# Side-chain swaps in a nanobody modelled against a Pam3 gp18 domain protein

The target was the cyanophage baseplate Pam3 plug gp18 domain-containing protein from Desulfosporosinus.

Target sequence: MKIIPLTSAPYQSLTTTIPVDGKNLKLKLGISYNSAANYWTMSITDPSTSNLILDNIPLLTGGYPAADLLGQFKYLGLGSATIVNVGNSVMDSPDSTNLGTDFLLAWGDTIG

Starting nanobody, numbered sequentially along the chain: EVQLVESGGGLVQAGGSLRLSCVASGIDSGLKYMAWYRQPPGNERDWVATIGIKRILYADSVKGRFTVSRDNAKNTLYLQMNSLEPEDTATYYCWDMTNGIWGQGTLVTVSS

Here is the predicted structure of the unmutated complex.
């Protein structure tokens, strides 16, 4: 498991290497806040080809229980990603102010 | 302005211990959300540990060997590193998650 160093900047992008299922994936992550719908989204791009892999992945811990943000996309081999609460928030997902503090993006090996 | 200065790095034999410190200045309300990352030679920064309000998280590779703590009276974040291995060799950075600020790093070299 690896914690991705995000902030609550409304638009942010980073390239990182994530150890997944015994291999290292180099990914470009785009993080943005959808102010119309009041939630964060993530895009995943292959930085070597600039090909968009996934777009509009909502950063929710979800209802009951949304443990894996990538669960519908196991065929892509990207591992599993979750939102982890390490703060005092009673919300189940980050608002515009607390991504990277109360709520962290965690990424690791494929679950299930 | 927030500034972070790491110290305590050095050369240590495998199996040894070091304690790193990260002193923060320009913080009025103490250290709430802090993390340690490390950058092995020739590699990207990698997550080590996160200390939030309710939870402390560790990378699997350091669980049971490393302990993060903070002393808010001294505005200081600590990383106690025990049972050091050559693969722990890296520059260690503290990360202020609230302000999105990195320290300048302290080098740890673990010899076999």
């Amino acid at each position: 498991m690896k914690i991705i160093p995000l902030t609550s900047a409304p638009y942010q992008s980073l390239t990182t290497t994530i150890p997944v299922d015994g291999k290292n994936l180099k990914l470009k992550l785009g993080i943005s806040y959808n102010s119309a719908a009041n939630y964060w989204t993530m895009s995943i791009t292959d930085p070597s080809t600039s090909n968009l892999i996934l777009d509009n992945i909502p950063l929710l811990t979800g209802g009951y229980p949304a443990a894996d943000l990538l669960g519908q996309f196991k065929y892509l081999g990207l591992g599993s990603a979750t939102i982890v609460n390490v703060g005092n928030s009673v919300m189940d997902s980050p608002d515009s102010t607390n991504l990277g503090t109360d709520f962290l993006l965690a990424w690791g090996d494929t679950i299930g | 302005e927030v500034q972070l200065v790491e110290s305590g790095g050095g050369l240590v034999q495998a199996g040894g211990s070091l304690r790193l410190s990260c002193v923060a200045s320009g913080i009025d309300s103490g250290l709430k959300y802090m993390a340690w990352y490390r950058q092995p030679p020739g590699n990207e920064r990698d997550w080590v540990a996160t200390i939030g309000i309710k939870r402390i998280l560790y990378a699997d590779s350091v669980k049971g060997r490393f302990t993060v703590s903070r002393d808010n009276a001294k505005n200081t974040l600590y990383l106690q590193m025990n049972s050091l291995e050559p693969e722990d060799t890296a520059t260690y950075y503290c990360w202020d998650m609230t302000n999105g600020i990195w320290g300048q790093g302290t080098l740890v070299t673990v010899s076999s």

All structures and effects on binding were computed from predicted models of the interface, and none was measured.

Step 1. Y33P replaced a CDR1 tyrosine that lay against target V86, G87, T101 and D102 and hydrogen-bonded to D102. Judged against the starting design, the predicted effect on binding was a reduction. Proline kept only the V86 contact, and binder Y37 and E44 lost contacts too. Gains in CDR2 apparently did not compensate, and the starting design remained the parent sequence.

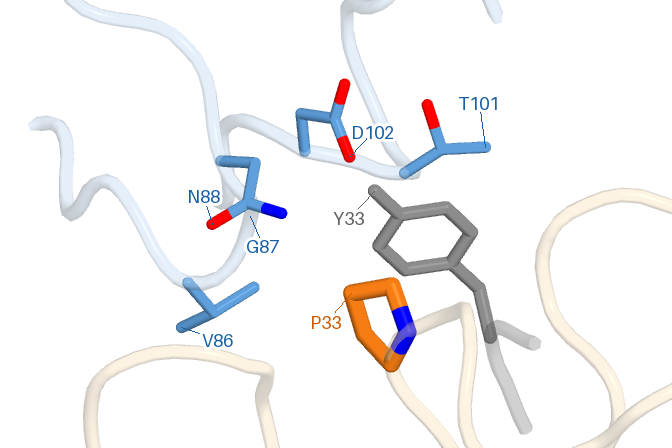
Y33P near target V86, T101 and D102, with the old side chain gray, the new one orange and target residues blue. Dashes in these pictures mark polar contacts in a single prediction; the discussion ignores those that don't recur across predictions.

Step 2. Y33P was paired with T98R, at a CDR3 threonine that grazed target T101. Per the model, the pair probably impaired recognition of the target. P33 rested on T101, while R98 reached it only marginally. Arginine thus seemed to offer little in place of the tyrosine's packing and hydrogen bond, and neither swap was kept.

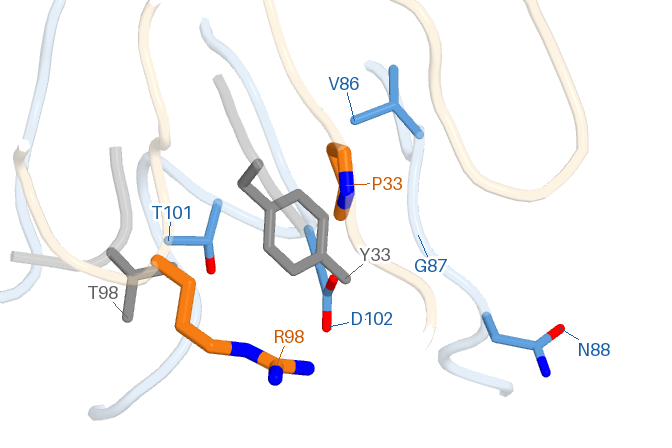
Y33P and T98R with target V86, T101 and D102.

Step 3. G52N and R55H changed CDR2, where the glycine skimmed target V86 and the arginine leaned on it. The variant's predicted affinity came out far behind that of the parent sequence. No reliable binding mode emerged. A side chain at position 52 may have crowded V86, but histidine's share of the loss could not be separated.

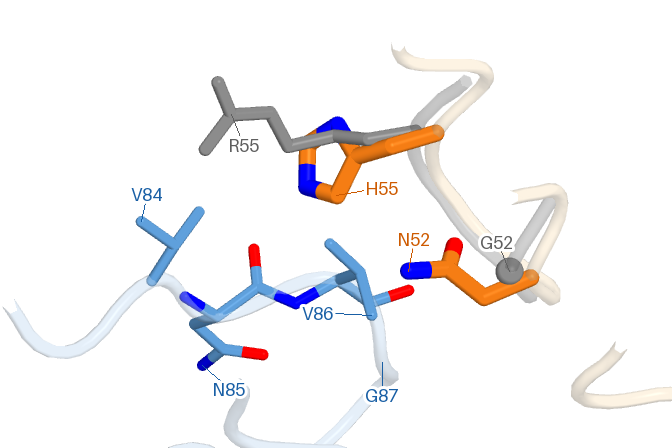
G52N and R55H, overlaid on the parent's pose, with target V84, N85, V86 and G87.

Step 4. R55K altered the same arginine, and M97G removed a CDR3 side chain that contacted target L104. Their computed effect on binding was an improvement. K55 stayed on V86 and hydrogen-bonded to the backbone of target N85, while G97 brushed target L6, T7, G100 and T101. Binder T50 now met L104, perhaps standing in for the methionine. Neither swap could be credited alone, and both entered the parent sequence.

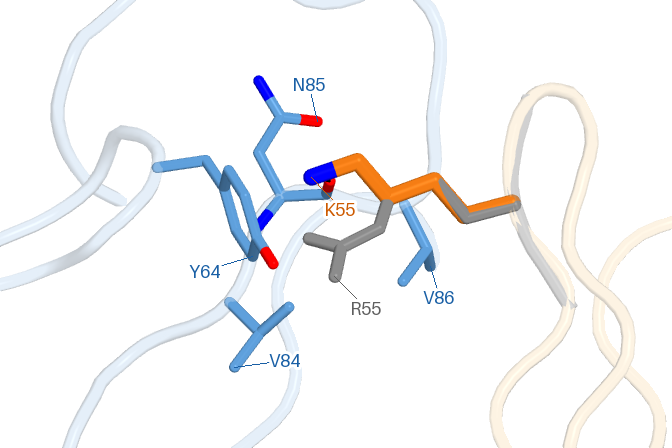
R55K with target Y64, V84, N85 and V86.

Step 5. I53R changed a CDR2 residue that shared a backbone hydrogen bond with target V86, and G97L enlarged the glycine near target G100 and T101. In the model, the pair probably impaired recognition severely. The complex could not be placed with confidence. Either the added charge or the added bulk could have been responsible, and both swaps were dropped.

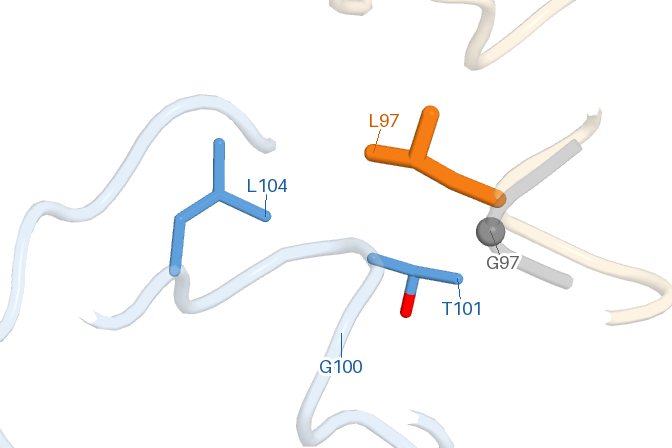
G97L with target G100, T101 and L104.

Step 6. L57Y put an aromatic ring in place of a CDR2 leucine resting on target V86. Predicted affinity fell far behind that of the parent sequence. Tyrosine nevertheless touched both V84 and V86, and binder I53 gained a contact with target N88. These contacts did not explain the loss, although the larger, more polar ring may have suited the valines poorly.

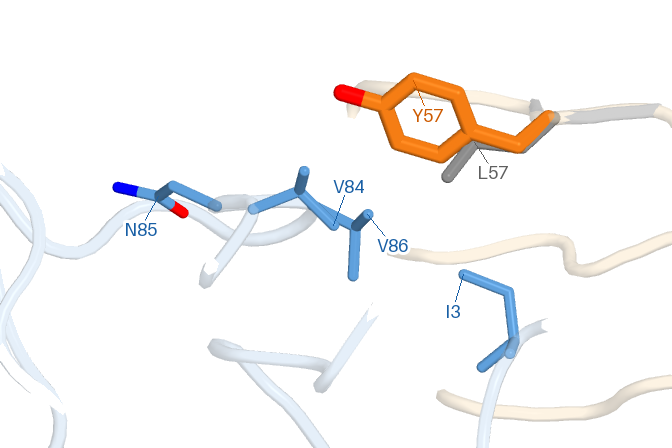
L57Y with target I3, V84, N85 and V86.

Step 7. G97L was made alone, at the glycine in faint contact with target L6, T7, G100 and T101. The predicted effect was a large reduction in binding. No dependable pose was found, so this swap could have sufficed for the loss in step 5. Because methionine had been accommodated in the starting design, leucine's branched shape was a likelier obstacle than size alone.

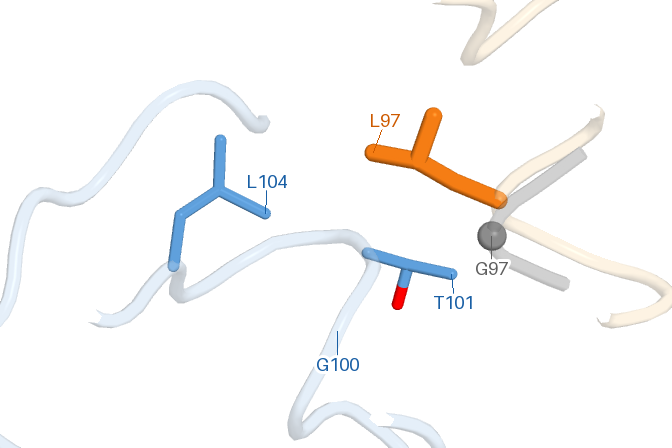
G97L with target G100, T101 and L104.

Step 8. K54R exchanged basic residues at a CDR2 position that touched target G87 and N88 and made a backbone hydrogen bond with V86. According to the model, recognition was probably left intact. Arginine kept the bond and the G87 contact but lost N88. The main-chain interaction seemed to matter more than the side-chain tip, and the parent sequence retained lysine.

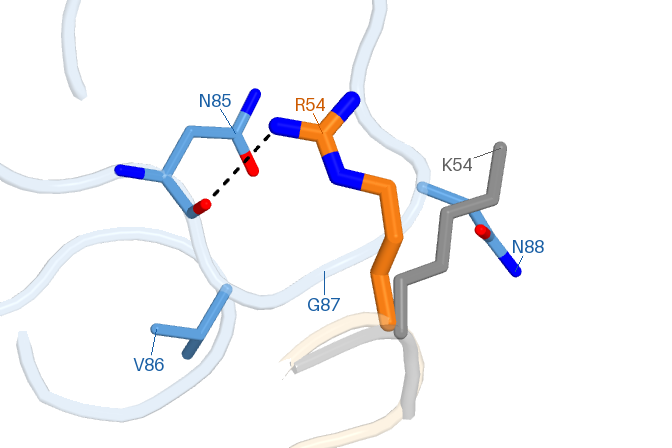
K54R with target N85, V86, G87 and N88.

Step 9. W95Q replaced the CDR3 tryptophan that lay against target P5 and T7. The variant's computed affinity came out far behind the parent's. Its position on the target became uncertain. Aromatic rings stack well against proline, and the smaller, polar glutamine probably could not supply an equivalent surface.

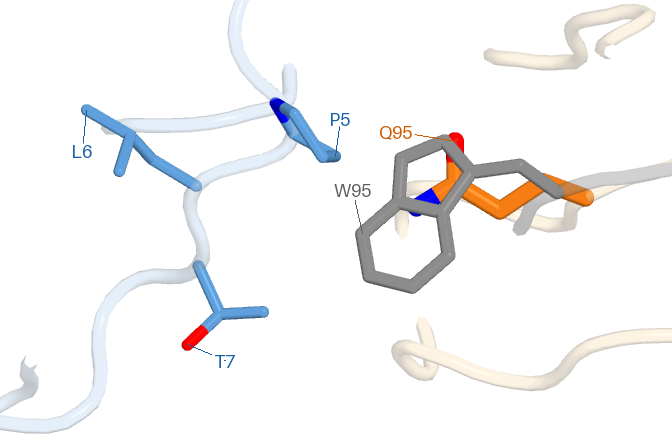
W95Q with target P5, L6 and T7.

Step 10. I53Y changed the isoleucine whose backbone bonded to target V86. Judged against the parent sequence, the predicted effect was neutral. Tyrosine preserved that bond and added contacts with target G87 and N88. As at position 54, the main chain appeared to do the important work, and the swap was not carried forward.

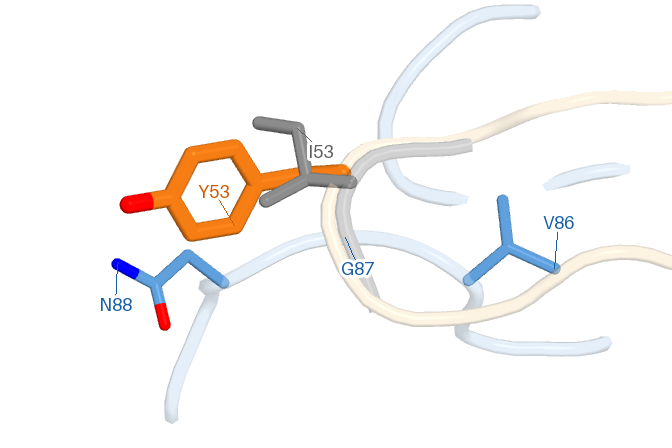
I53Y with target V86, G87 and N88.

Step 11. G52E and L57I altered two residues facing target V86, the glycine lightly and the leucine closely. Per the model, they probably weakened recognition greatly. No credible arrangement of the complex was obtained. An acidic side chain beside valine, where there had been none, was a plausible cause, but the two swaps were not separated and neither was kept.

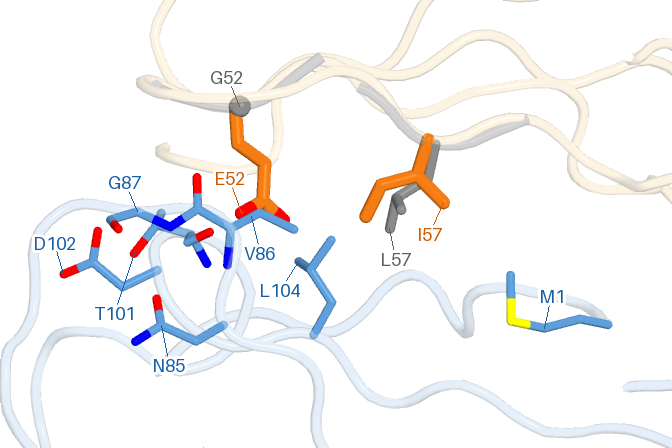
G52E and L57I, overlaid on the parent's pose, with target N85, V86, G87 and L104.

Step 12. L57Q substituted an amide for the leucine on target V86. Set against the parent sequence, predicted affinity came out far behind. The model settled on no trustworthy pose. Together with step 6, this suggested that the site preferred a compact aliphatic side chain to a polar or aromatic one.

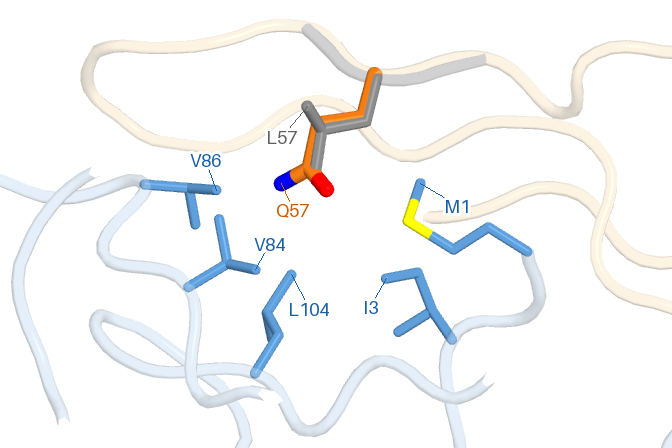
L57Q, overlaid on the parent's pose, with target I3, V84 and V86.

Step 13. Y33R replaced the tyrosine, which in this parent touched target T101 and D102 and hydrogen-bonded to D102, while G52P replaced the glycine beside target V86. The computed effect was a large reduction in binding. The pose was too uncertain to show whether arginine paired with D102. Proline may have distorted CDR2, consistent with the other losses on replacing G52, though each involved a second swap.

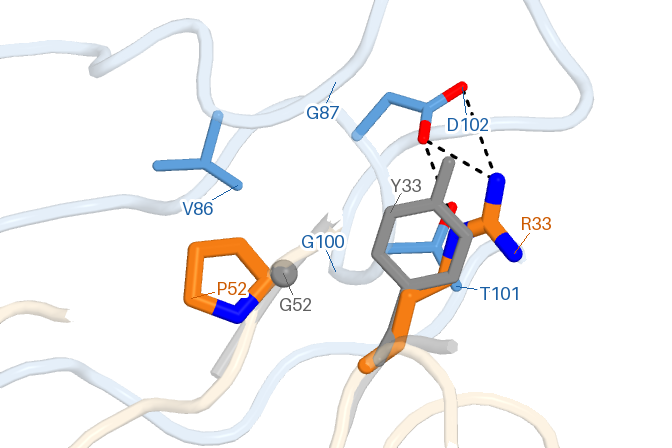
Y33R and G52P with target V86, G87, T101 and D102.

Step 14. Y33P again removed the tyrosine on target T101 and D102, now in a parent carrying K55 and G97. Per the model, it probably enhanced recognition. Proline contacted V86 and T101, binder I53 reached target G87 and N88, and binder E44 regained target T16. The contrast with step 1 showed a dependence on background, perhaps because the tyrosine had less packing to give up in this parent. P33 joined the parent sequence.

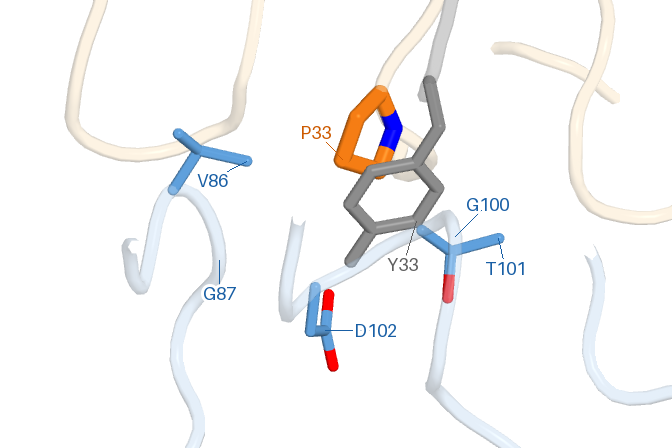
Y33P with target V86, G87, T101 and D102.

Step 15. P33D changed the proline on target V86 and T101, and W95L changed the tryptophan on target P5 and T7. The variant's modelled affinity came out far behind the parent's. No convincing complex was predicted. Loss of the aromatic ring could have been enough, as in step 9, and aspartate may also have been repelled by target D102. Both swaps were discarded.

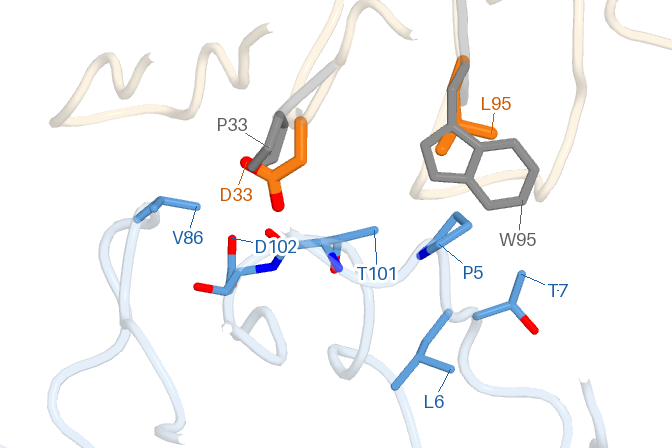
P33D and W95L, overlaid on the parent's pose, with target P5, T7, V86, T101 and D102.

Step 16. L57I replaced the leucine on target V86, and G97P replaced the glycine that skimmed target L6, T7, G100 and T101. Judged against the parent sequence, the predicted effect was an improvement. I57 bridged target I3 and V86, and P97 sat against G100 and T101, although binder P33 and I53 gave up some contacts. Isoleucine may have fitted the hydrophobic patch better, and proline may have stiffened CDR3 without leucine's projecting branch, but their contributions were not isolated. Both were kept, which also made G52E the likelier cause of the loss in step 11.

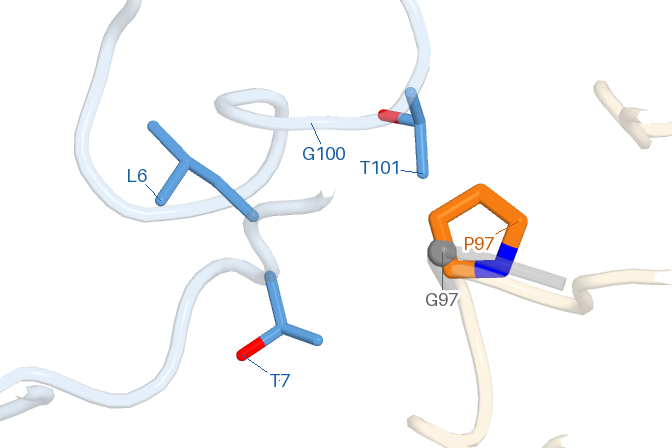
G97P with target L6, T7, G100 and T101.

This last variant was the best overall. It differed from the start by Y33P, R55K, L57I and M97P, and had a confidently modelled interface and far better predicted binding.

Final sequence: EVQLVESGGGLVQAGGSLRLSCVASGIDSGLKPMAWYRQPPGNERDWVATIGIKKIIYADSVKGRFTVSRDNAKNTLYLQMNSLEPEDTATYYCWDPTNGIWGQGTLVTVSS

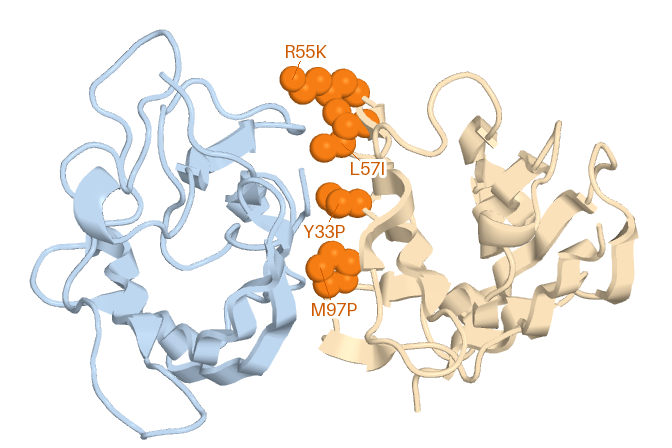
The final complex, with the target pale blue, the binder pale orange and the side chains that differ from the start as orange spheres.

The predictions favored a binder that gripped both the target's N-terminal segment and its V86 loop. At the N-terminus, binder W95 lay on P5 and T7, and both variants lacking this large aromatic residue fared far worse. The framework residues around it were never varied: Y37 and W102 also met P5, Y37 hydrogen-bonded to the backbone of I3, W47 covered M1 and I3, and E44 hydrogen-bonded to T17.

At target V86, the models favored backbone hydrogen bonds from binder positions 53 and 54, which tolerated tyrosine and arginine, respectively. The best design had lysine at 55, glycine at 52 and a branched aliphatic residue at 57. Against target G100 and T101, compact prolines at binder positions 33 and 97 were preferred, although P33 helped only once R55K and M97G were present. The predictions argued against glutamine or tyrosine at 57, leucine at 97, a smaller residue at 95 and, less certainly, replacing the glycine at 52.